# Fitting a nanobody to an acidic ferredoxin surface

How can a binder grip a surface crowded with carboxylates, which are costly to strip of water? This site, on the ferredoxin subunit of 3-phenylpropionate/cinnamic acid dioxygenase, mixes acidic side chains with nonpolar patches. All structures and outcomes here are computed, not measured.

Target: MTAESSSENTRWVRVCAVGDLDDDDAVRLDSRPPVSVFRSNGEYFCVDDTCTHETYSLADGWIENCVVECPLHMAKFCLRTGRPLNPPATTAVGTHPVRIEGGDIHVGLPDSYELKEGARSGTA

Starting nanobody: QVQLQESGGGLVQAGGSLRLSCAASGSTSNIIPRGWYRQAPGKEREFVAGITSGGITNYADSVKGRFTISRDNDTVYLQMNSLKPEDTAVYYCAAKALVPGPIDLVRAYWGQGTQVTVSS

Co-folded model of the target and the binder:
């Protein structure tokens, strides 16, 4: 990770207001790769949305104590670290920084992540 | 306004069976229950069983082989066989569904819970 501090710019993307997301909620962003923002125990997390075991949206997973469980094969991932907590998953999901500014949730995505035009419509 | 409604709980002897059901009510919403959780006194809520939109099921290790989740249209069932005193808990059904709006928000919905008590 030490080689990444200046190798790729981070783009900050507004997601939604903090009040739009309750505990156990998720918001998917239509980026490529897709990402989702989760709220659990009052904390916000952003991870890649695709389960690394089988293609499935983690936003549809069950959330408990900062862990998301992909319902397809019960793979659990720590939302804080992206690390899988049990088989069958053995590969972590990517994590991305979350920032609260002015009552809004922002996520930092690498420039390599492509945003769809509609996914960033937060200001008219 | 959408509410999930559980039914089928009650008191049963160890080794017995119960069948729980859950459906959305009070609305024409397309929110369909997808799973069951339970909470025993003094413990955290724990996952019991889930079923995906494609029909793939999964279970907590503690209930595998004894419980079966199934779905029929808008209703989700949990068949509970070979019940043990440790299965005593309030059972909640749950759904995950997209909330209409400008963001792609997926929200969890919960039922009120139904008590299951397994006596020796």
């Amino acid at each position: 990770m030490t080689a990444e501090s200046s190798s790729e710019n981070t783009r900050w993307v507004r997601v939604c207001a903090v009040g739009d997301l309750d505990d156990d909620d998720a918001v998917r962003l239509d980026s490529r790769p897709p990402v989702s923002v989760f709220r659990s125990n009052g904390e916000y997390f952003c991870v890649d949305d695709t389960c690394t075991h089988e293609t499935y949206s983690l936003a549809d997973g069950w959330i408990e104590n900062c862990v998301v469980e992909c319902p397809l094969h019960m793979a659990k991932f720590c939302l804080r670290t992206g690390r899988p907590l049990n088989p069958p998953a053995t590969t972590a999901v990517g994590t991305h920084p979350v920032r609260i500014e002015g009552g809004d949730i922002h996520v930092g995505l690498p420039d390599s992540y492509e945003l769809k035009e509609g996914a960033r419509s937060g200001t008219a | 306004q959408v509410q999930l409604q559980e039914s089928g709980g009650g008191l049963v002897q160890a080794g017995g069976s119960l069948r729980l059901s859950c459906a959305a009510s009070g609305s024409t919403s397309n929110i369909i229950p997808r799973g069951w959780y339970r909470q025993a006194p003094g413990k955290e809520r724990e996952f019991v069983a889930g079923i995906t939109s494609g029909g793939i099921t999964n279970y907590a290790d503690s209930v595998k082989g004894r419980f079966t989740i199934s779905r029929d249209n808008d209703t989700v069932y949990l068949q509970m066989n070979s019940l043990k005193p440790e299965d005593t808990a309030v059972y909640y059904c749950a759904a995950k569904a997209l909330v209409p709006g400008p963001i792609d928000l997926v929200r969890a919905y919960w039922g009120q819970g139904t008590q299951v008590t397994v006596s020796s």

Numbering is sequential along each chain, not an antibody scheme. Changed residues belong to the binder, and their contact partners to the target. Each variant is compared with the baseline, the best design so far.

## CDR3 and its surroundings

Problem: Asp104 makes a salt bridge and a backbone hydrogen bond with Arg28, while Leu105 rests against Asp25 and Val27. What does D104N/L105E do?

Solution: It brings a large predicted loss, with no reliable binding pose. Glu105 would put negative charge beside the target's aspartates, a plausible source of repulsion.

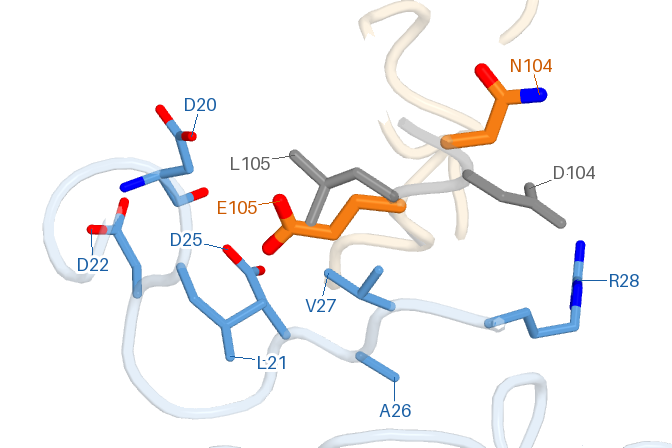
D104N/L105E overlaid on the baseline pose near Asp25, Val27 and Arg28, with old side chains gray, new ones orange and target residues blue. Each close-up shows one of several predicted models, with close polar atoms joined by dashes; a bond that most other predictions lack is treated as absent in the text.

Problem: Ala94 touches Trp62, and Arg107 forms salt bridges with Asp22 and Asp25. How does A94I/R107Y fare?

Solution: It is predicted to bind far worse and cannot be placed confidently. Tyrosine cannot balance those acidic charges, although Ile94 may also contribute.

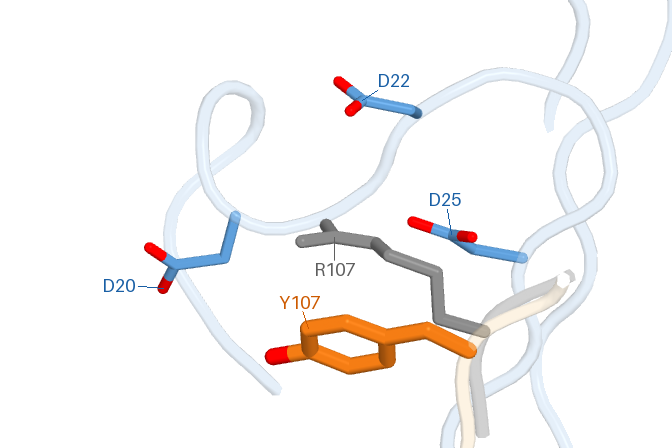
R107Y overlaid on the baseline pose near Asp20, Asp22 and Asp25.

Problem: Gly35 grazes Trp62, and Thr52 lies against Pro71. What follows from G35N/T52K?

Solution: The modelled interface deteriorates sharply, leaving no dependable pose. A side chain replacing glycine may crowd the binder, or lysine may suit the nonpolar proline poorly.

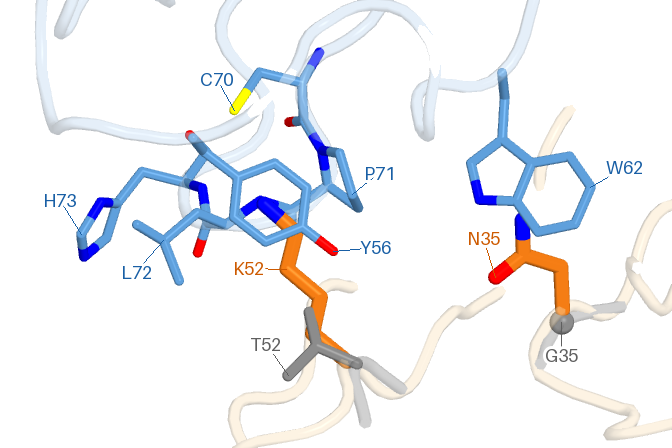
G35N/T52K overlaid on the baseline pose near Trp62 and Pro71.

Problem: What if D104K/L105R puts positive charges where the binder meets Arg28, Asp25 and Val27?

Solution: Predicted binding is about the same. Lys104 keeps the backbone bond and pairs with Asp30, while Arg105 reaches Asp22 and Asp25. Arg105 also bonds to the Asp20 backbone as the binder's Arg107 lets go of it, suggesting that contacts are mostly traded.

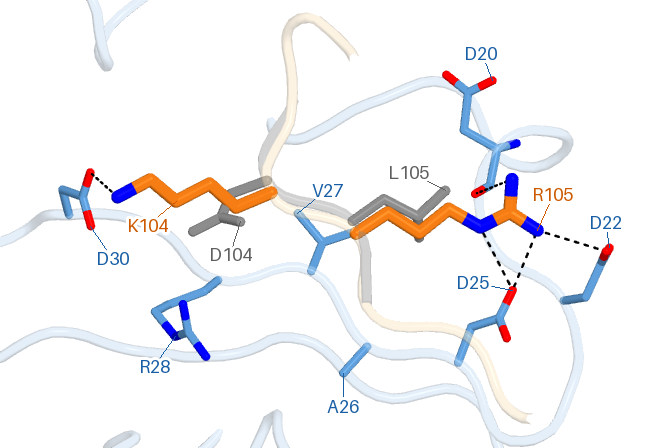
D104K/L105R beside Asp20, Asp22, Asp25, Arg28 and Asp30.

Problem: Ala94 meets Trp62, and Asp104 pairs with Arg28. What comes of the more hydrophobic A94L/D104I?

Solution: It is computed to be strongly unfavorable. Ile104 keeps the backbone bond but has no polar side chain, and Leu94 finds no lasting partner. The binder's Lys96 and Leu105 also lose contacts, hinting at a disturbed CDR3.

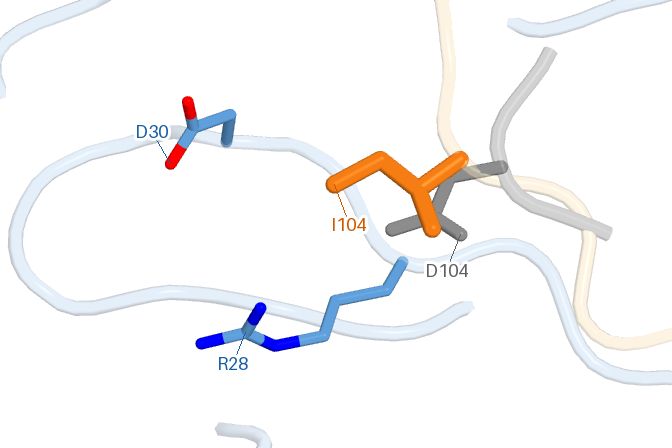
D104I beside Arg28 and Asp30.

Problem: Ile103 covers Cys16, Asp20 and Val27, with Leu105 also on Val27. What is the effect of I103T/L105S?

Solution: The result is a large predicted loss, without a trustworthy pose. Two small polar residues probably leave this partly nonpolar patch poorly covered.

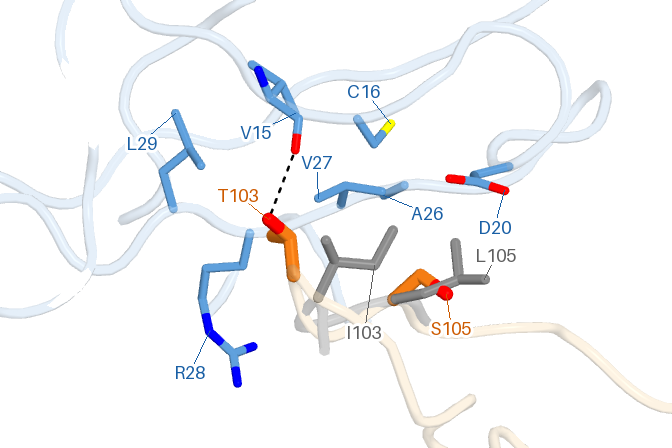
I103T/L105S beside Cys16, Asp20 and Val27.

Problem: Ala94 contacts Trp62, and Leu105 contacts Asp25 and Val27. How does A94M/L105Q compare?

Solution: It is predicted to bind worse, in a different pose. Gln105 bonds to the Val15 backbone and touches Val27 and Leu29, while Met94 has no stable contact. The shift obscures which change is responsible.

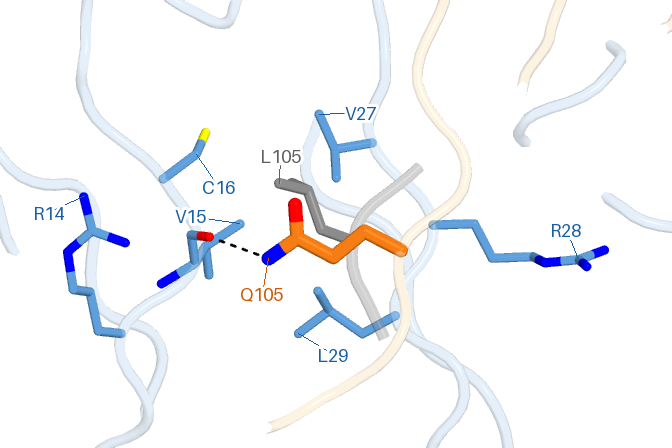
L105Q near Val15, Val27 and Leu29, with the old binder overlaid on the new pose.

Problem: What happens when A94Y/D104N replaces the alanine at Trp62 and the aspartate at Arg28?

Solution: The prediction is essentially unchanged. Asn104 keeps the backbone pairing and hydrogen-bonds to Asp30, perhaps offsetting the lost salt bridge. Tyr94 makes no persistent contact, but its tolerance suggests that bulk alone does not explain the earlier losses involving position 94.

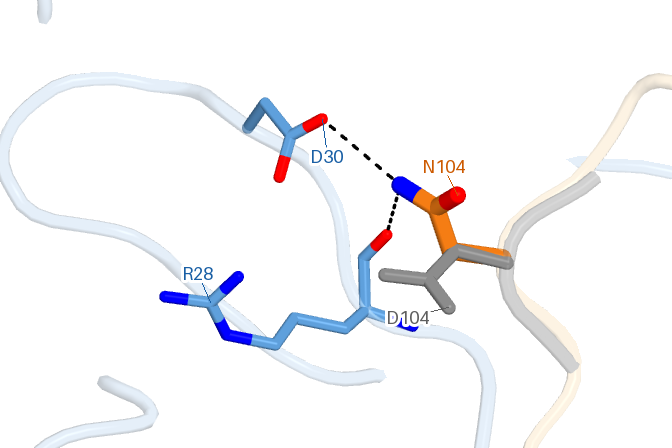
D104N beside Arg28 and Asp30.

## CDR2 and CDR3 contacts

Problem: Asn58 bonds to the Pro71 backbone and touches Met74, while Val106 pairs backbones with Ala26 and touches Ala59. What does N58V/V106N do?

Solution: The modelled interface deteriorates greatly, and no pose is convincing. Valine cannot make the side-chain hydrogen bond, and asparagine may be too polar beside the two alanines.

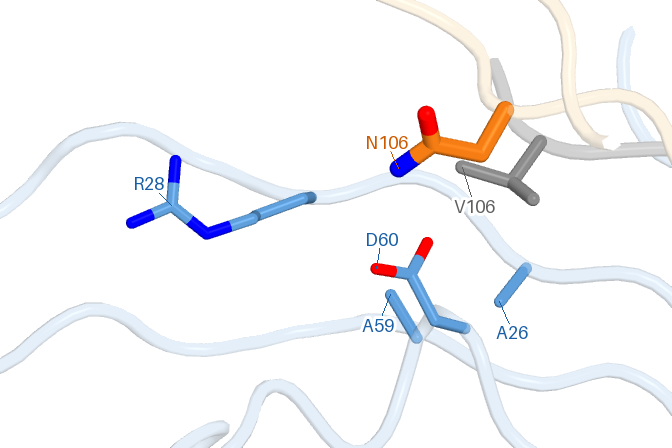
V106N beside Ala26 and Ala59.

Problem: Asn58 bonds to Pro71, and Asp104 attracts Arg28. How does N58F/D104R perform?

Solution: There is no clear predicted change. Phe58 lies against Pro71, possibly compensating for the missing hydrogen bond. Arg104 keeps the backbone bond, and its salt bridge with Asp30 may offset repulsion from Arg28.

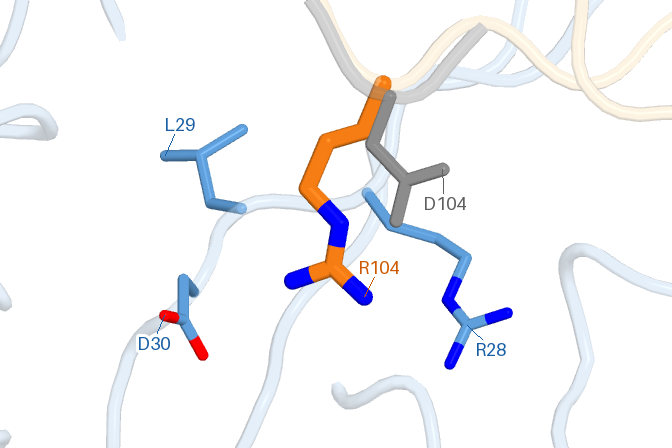
D104R beside Arg28 and Asp30.

Problem: Leu98 only brushes Arg28, whereas Leu105 sits against Asp25 and Val27. What results from L98F/L105S?

Solution: Binding is predicted to be much worse, with no reliable placement. Both variants containing Ser105 fare badly, suggesting that serine is too small here, though it is never tested alone.

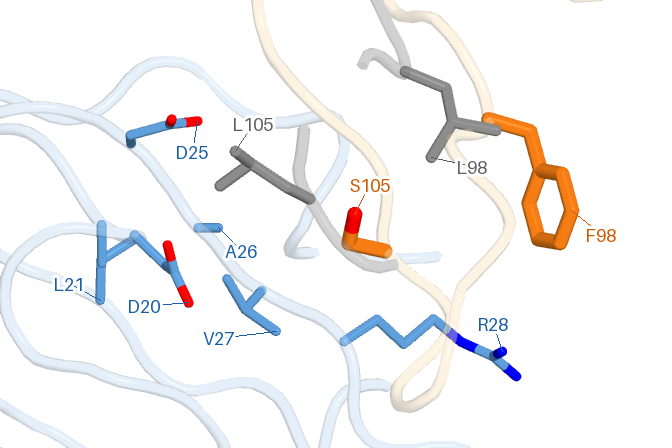
L98F/L105S beside Asp25, Val27 and Arg28.

Problem: Ile103 and Leu105 share Val27. What if I103A/L105Y shrinks one and enlarges the other?

Solution: The pair is computed to be unfavorable. Tyr105 spreads over Cys16, Leu21 and Val27 and hydrogen-bonds to Asp20, but Ala103 hardly reaches the target and the binder's Asp104 loses its salt bridge. Tyrosine apparently does not make up for these losses.

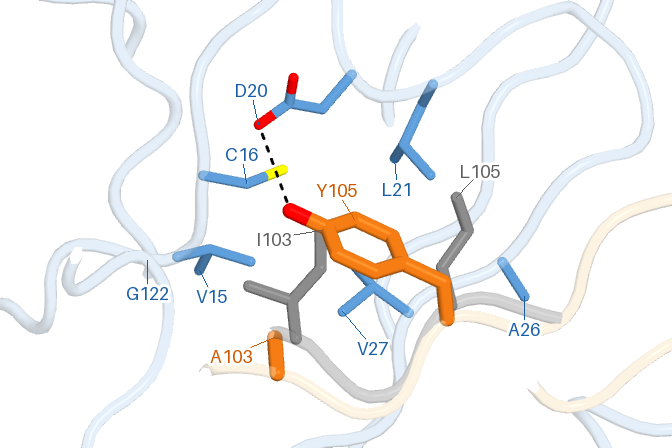
I103A/L105Y beside Cys16, Asp20, Leu21 and Val27.

## The surface around Trp62

Problem: Pro33 has no consistent partner, and Val106 contacts Ala26 and Ala59. What comes of P33A/V106A?

Solution: It gives a predicted gain and becomes the baseline. Ala106 keeps the backbone bond to Ala26, Ala33 grazes Trp62, and the binder's Ile32 now meets Asp60. Removing proline may let CDR1 settle closer, although the two changes are not separated.

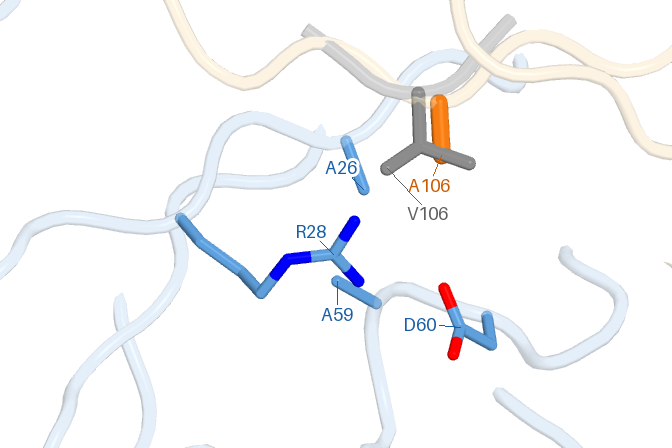
V106A beside Ala26 and Ala59.

Problem: In this baseline Arg34 just brushes Trp62, and Ala108 lightly touches Asp24, Asp25 and Trp62. How does R34M/A108M fare?

Solution: The modelled interface improves, and both changes are carried forward. Met108 nestles against Asp24 and Trp62, while Met34 remains peripheral. A flexible nonpolar chain against the indole ring is a likely benefit, though Met34 may help too.

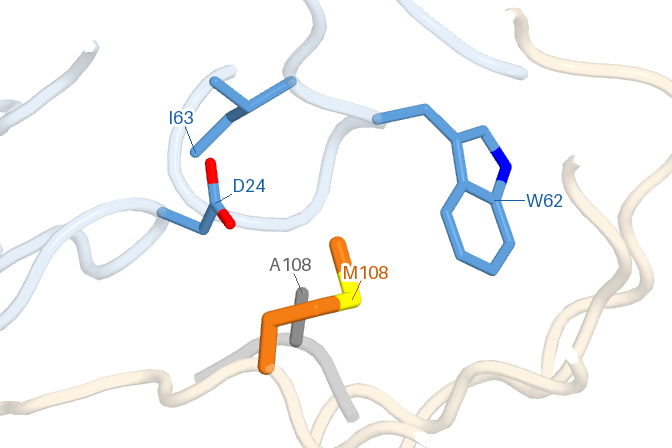
A108M beside Asp24, Trp62 and Ile63.

Problem: Gly50 skims Trp62, and Thr57 has no regular contact. What does G50N/T57R do?

Solution: It is predicted to bind far worse. Asn50 presses against Trp62, and Arg57 finds no partner. The contacts do not explain the loss, though crowding at the former glycine is possible.

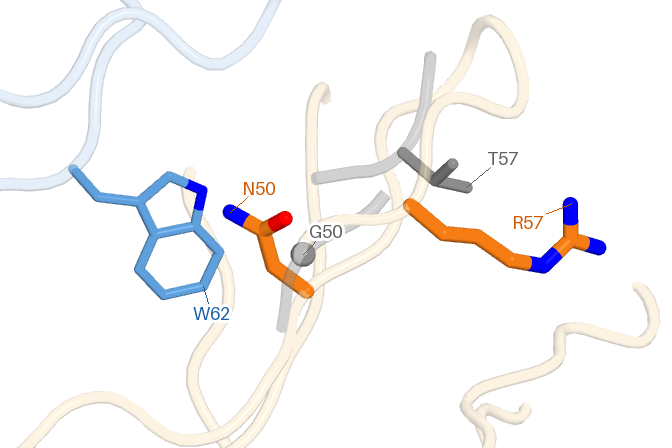
G50N/T57R with the target's Trp62.

## The strand edge and the Pro71 loop

Problem: Asp104 still pairs with Arg28, and Leu105 now rests on Asp25. What follows from the conservative D104E/L105I?

Solution: A predicted loss follows. Ile105 touches Asp20, Leu21 and Asp25, but Glu104 loses both the salt bridge and the backbone bond. Either change may pull the loop away from the target's strand.

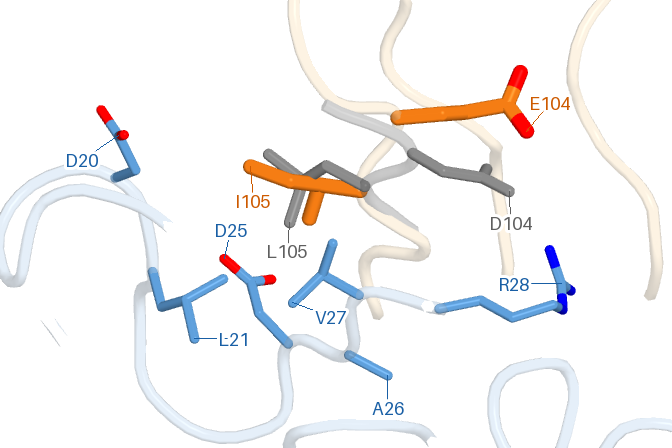
D104E/L105I beside Asp20, Leu21, Asp25 and Arg28.

Problem: Asp104 holds Arg28, and Ala106 bonds to the Ala26 backbone. How does D104Q/A106V compare?

Solution: It is computed to be favorable and becomes the baseline. Both backbone bonds persist, and Gln104 hydrogen-bonds to Arg28 and Asp30. A neutral amide likely suits these oppositely charged neighbors, though the restored valine may share the credit.

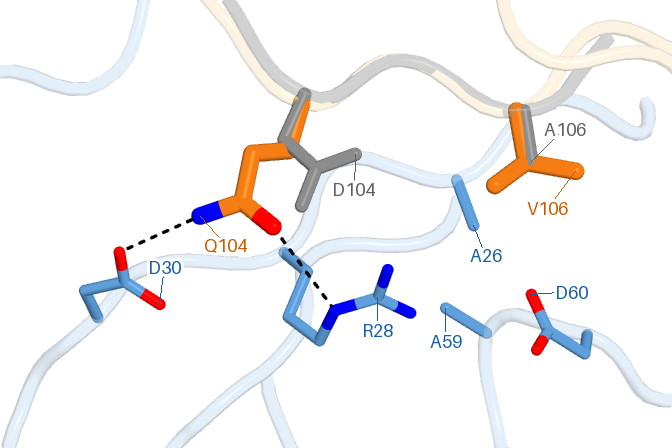
D104Q/A106V beside Ala26, Arg28 and Asp30.

Problem: Asn58 bonds to the Pro71 backbone, while Lys96 lies along Asp60 and Trp62 and bonds to the Gly61 backbone. What is the effect of N58L/K96F?

Solution: The modelled interface deteriorates severely, with no credible pose. Both side-chain hydrogen bonds become impossible. Since an earlier variant tolerates Phe58, losing the lysine near acidic Asp60 is the likelier cause.

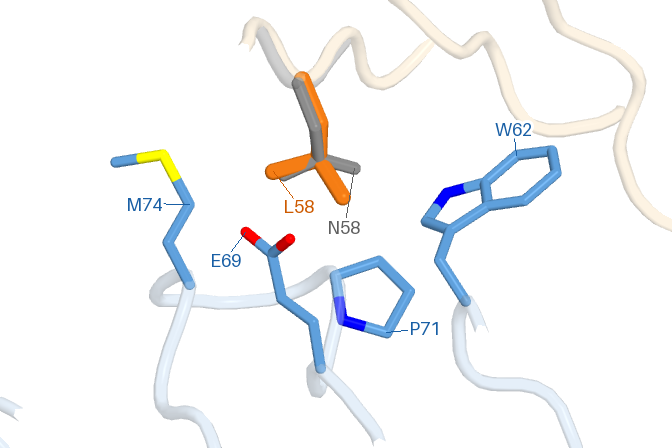
N58L overlaid on the baseline pose near Pro71 and Met74.

## The whole interface

The best design carries P33A/R34M/D104Q/A108M. It is predicted to bind far better than the start, with a confidently modelled interface.

Final nanobody: QVQLQESGGGLVQAGGSLRLSCAASGSTSNIIAMGWYRQAPGKEREFVAGITSGGITNYADSVKGRFTISRDNDTVYLQMNSLKPEDTAVYYCAAKALVPGPIQLVRMYWGQGTQVTVSS

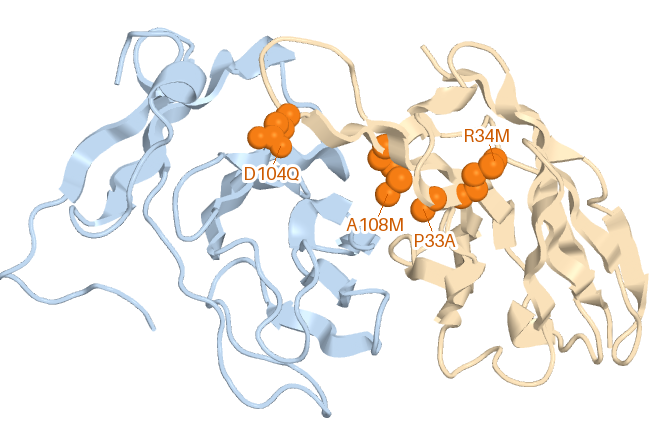
The final complex, with the target pale blue, the binder pale orange and side chains that differ from the start as orange spheres.

The predictions favor a CDR3 whose positions 104 and 106 pair backbones with the target's Arg28 and Ala26. Position 104 accepts several polar side chains that reach the target's Asp30, with glutamine in the best design, and 106 accepts valine or alanine. The binder's Ile103 and Leu105 cover the target's Val27, while binder residues Arg107, Arg45 and Lys96 supply positive charge near its aspartates.

The target's Trp62 appears to suit nonpolar neighbors, here the binder's Ala33, Tyr37, Phe47 and Met108. The binder's Thr52, Ile56 and Asn58 hold the target's Pro71.

Because changes come in pairs, the cautions are inferences. The predictions argue against shrinking binder positions 103 or 105, placing an acid at 105, removing the charges at 96 or 107, and replacing Gly35 or Gly50 with asparagine.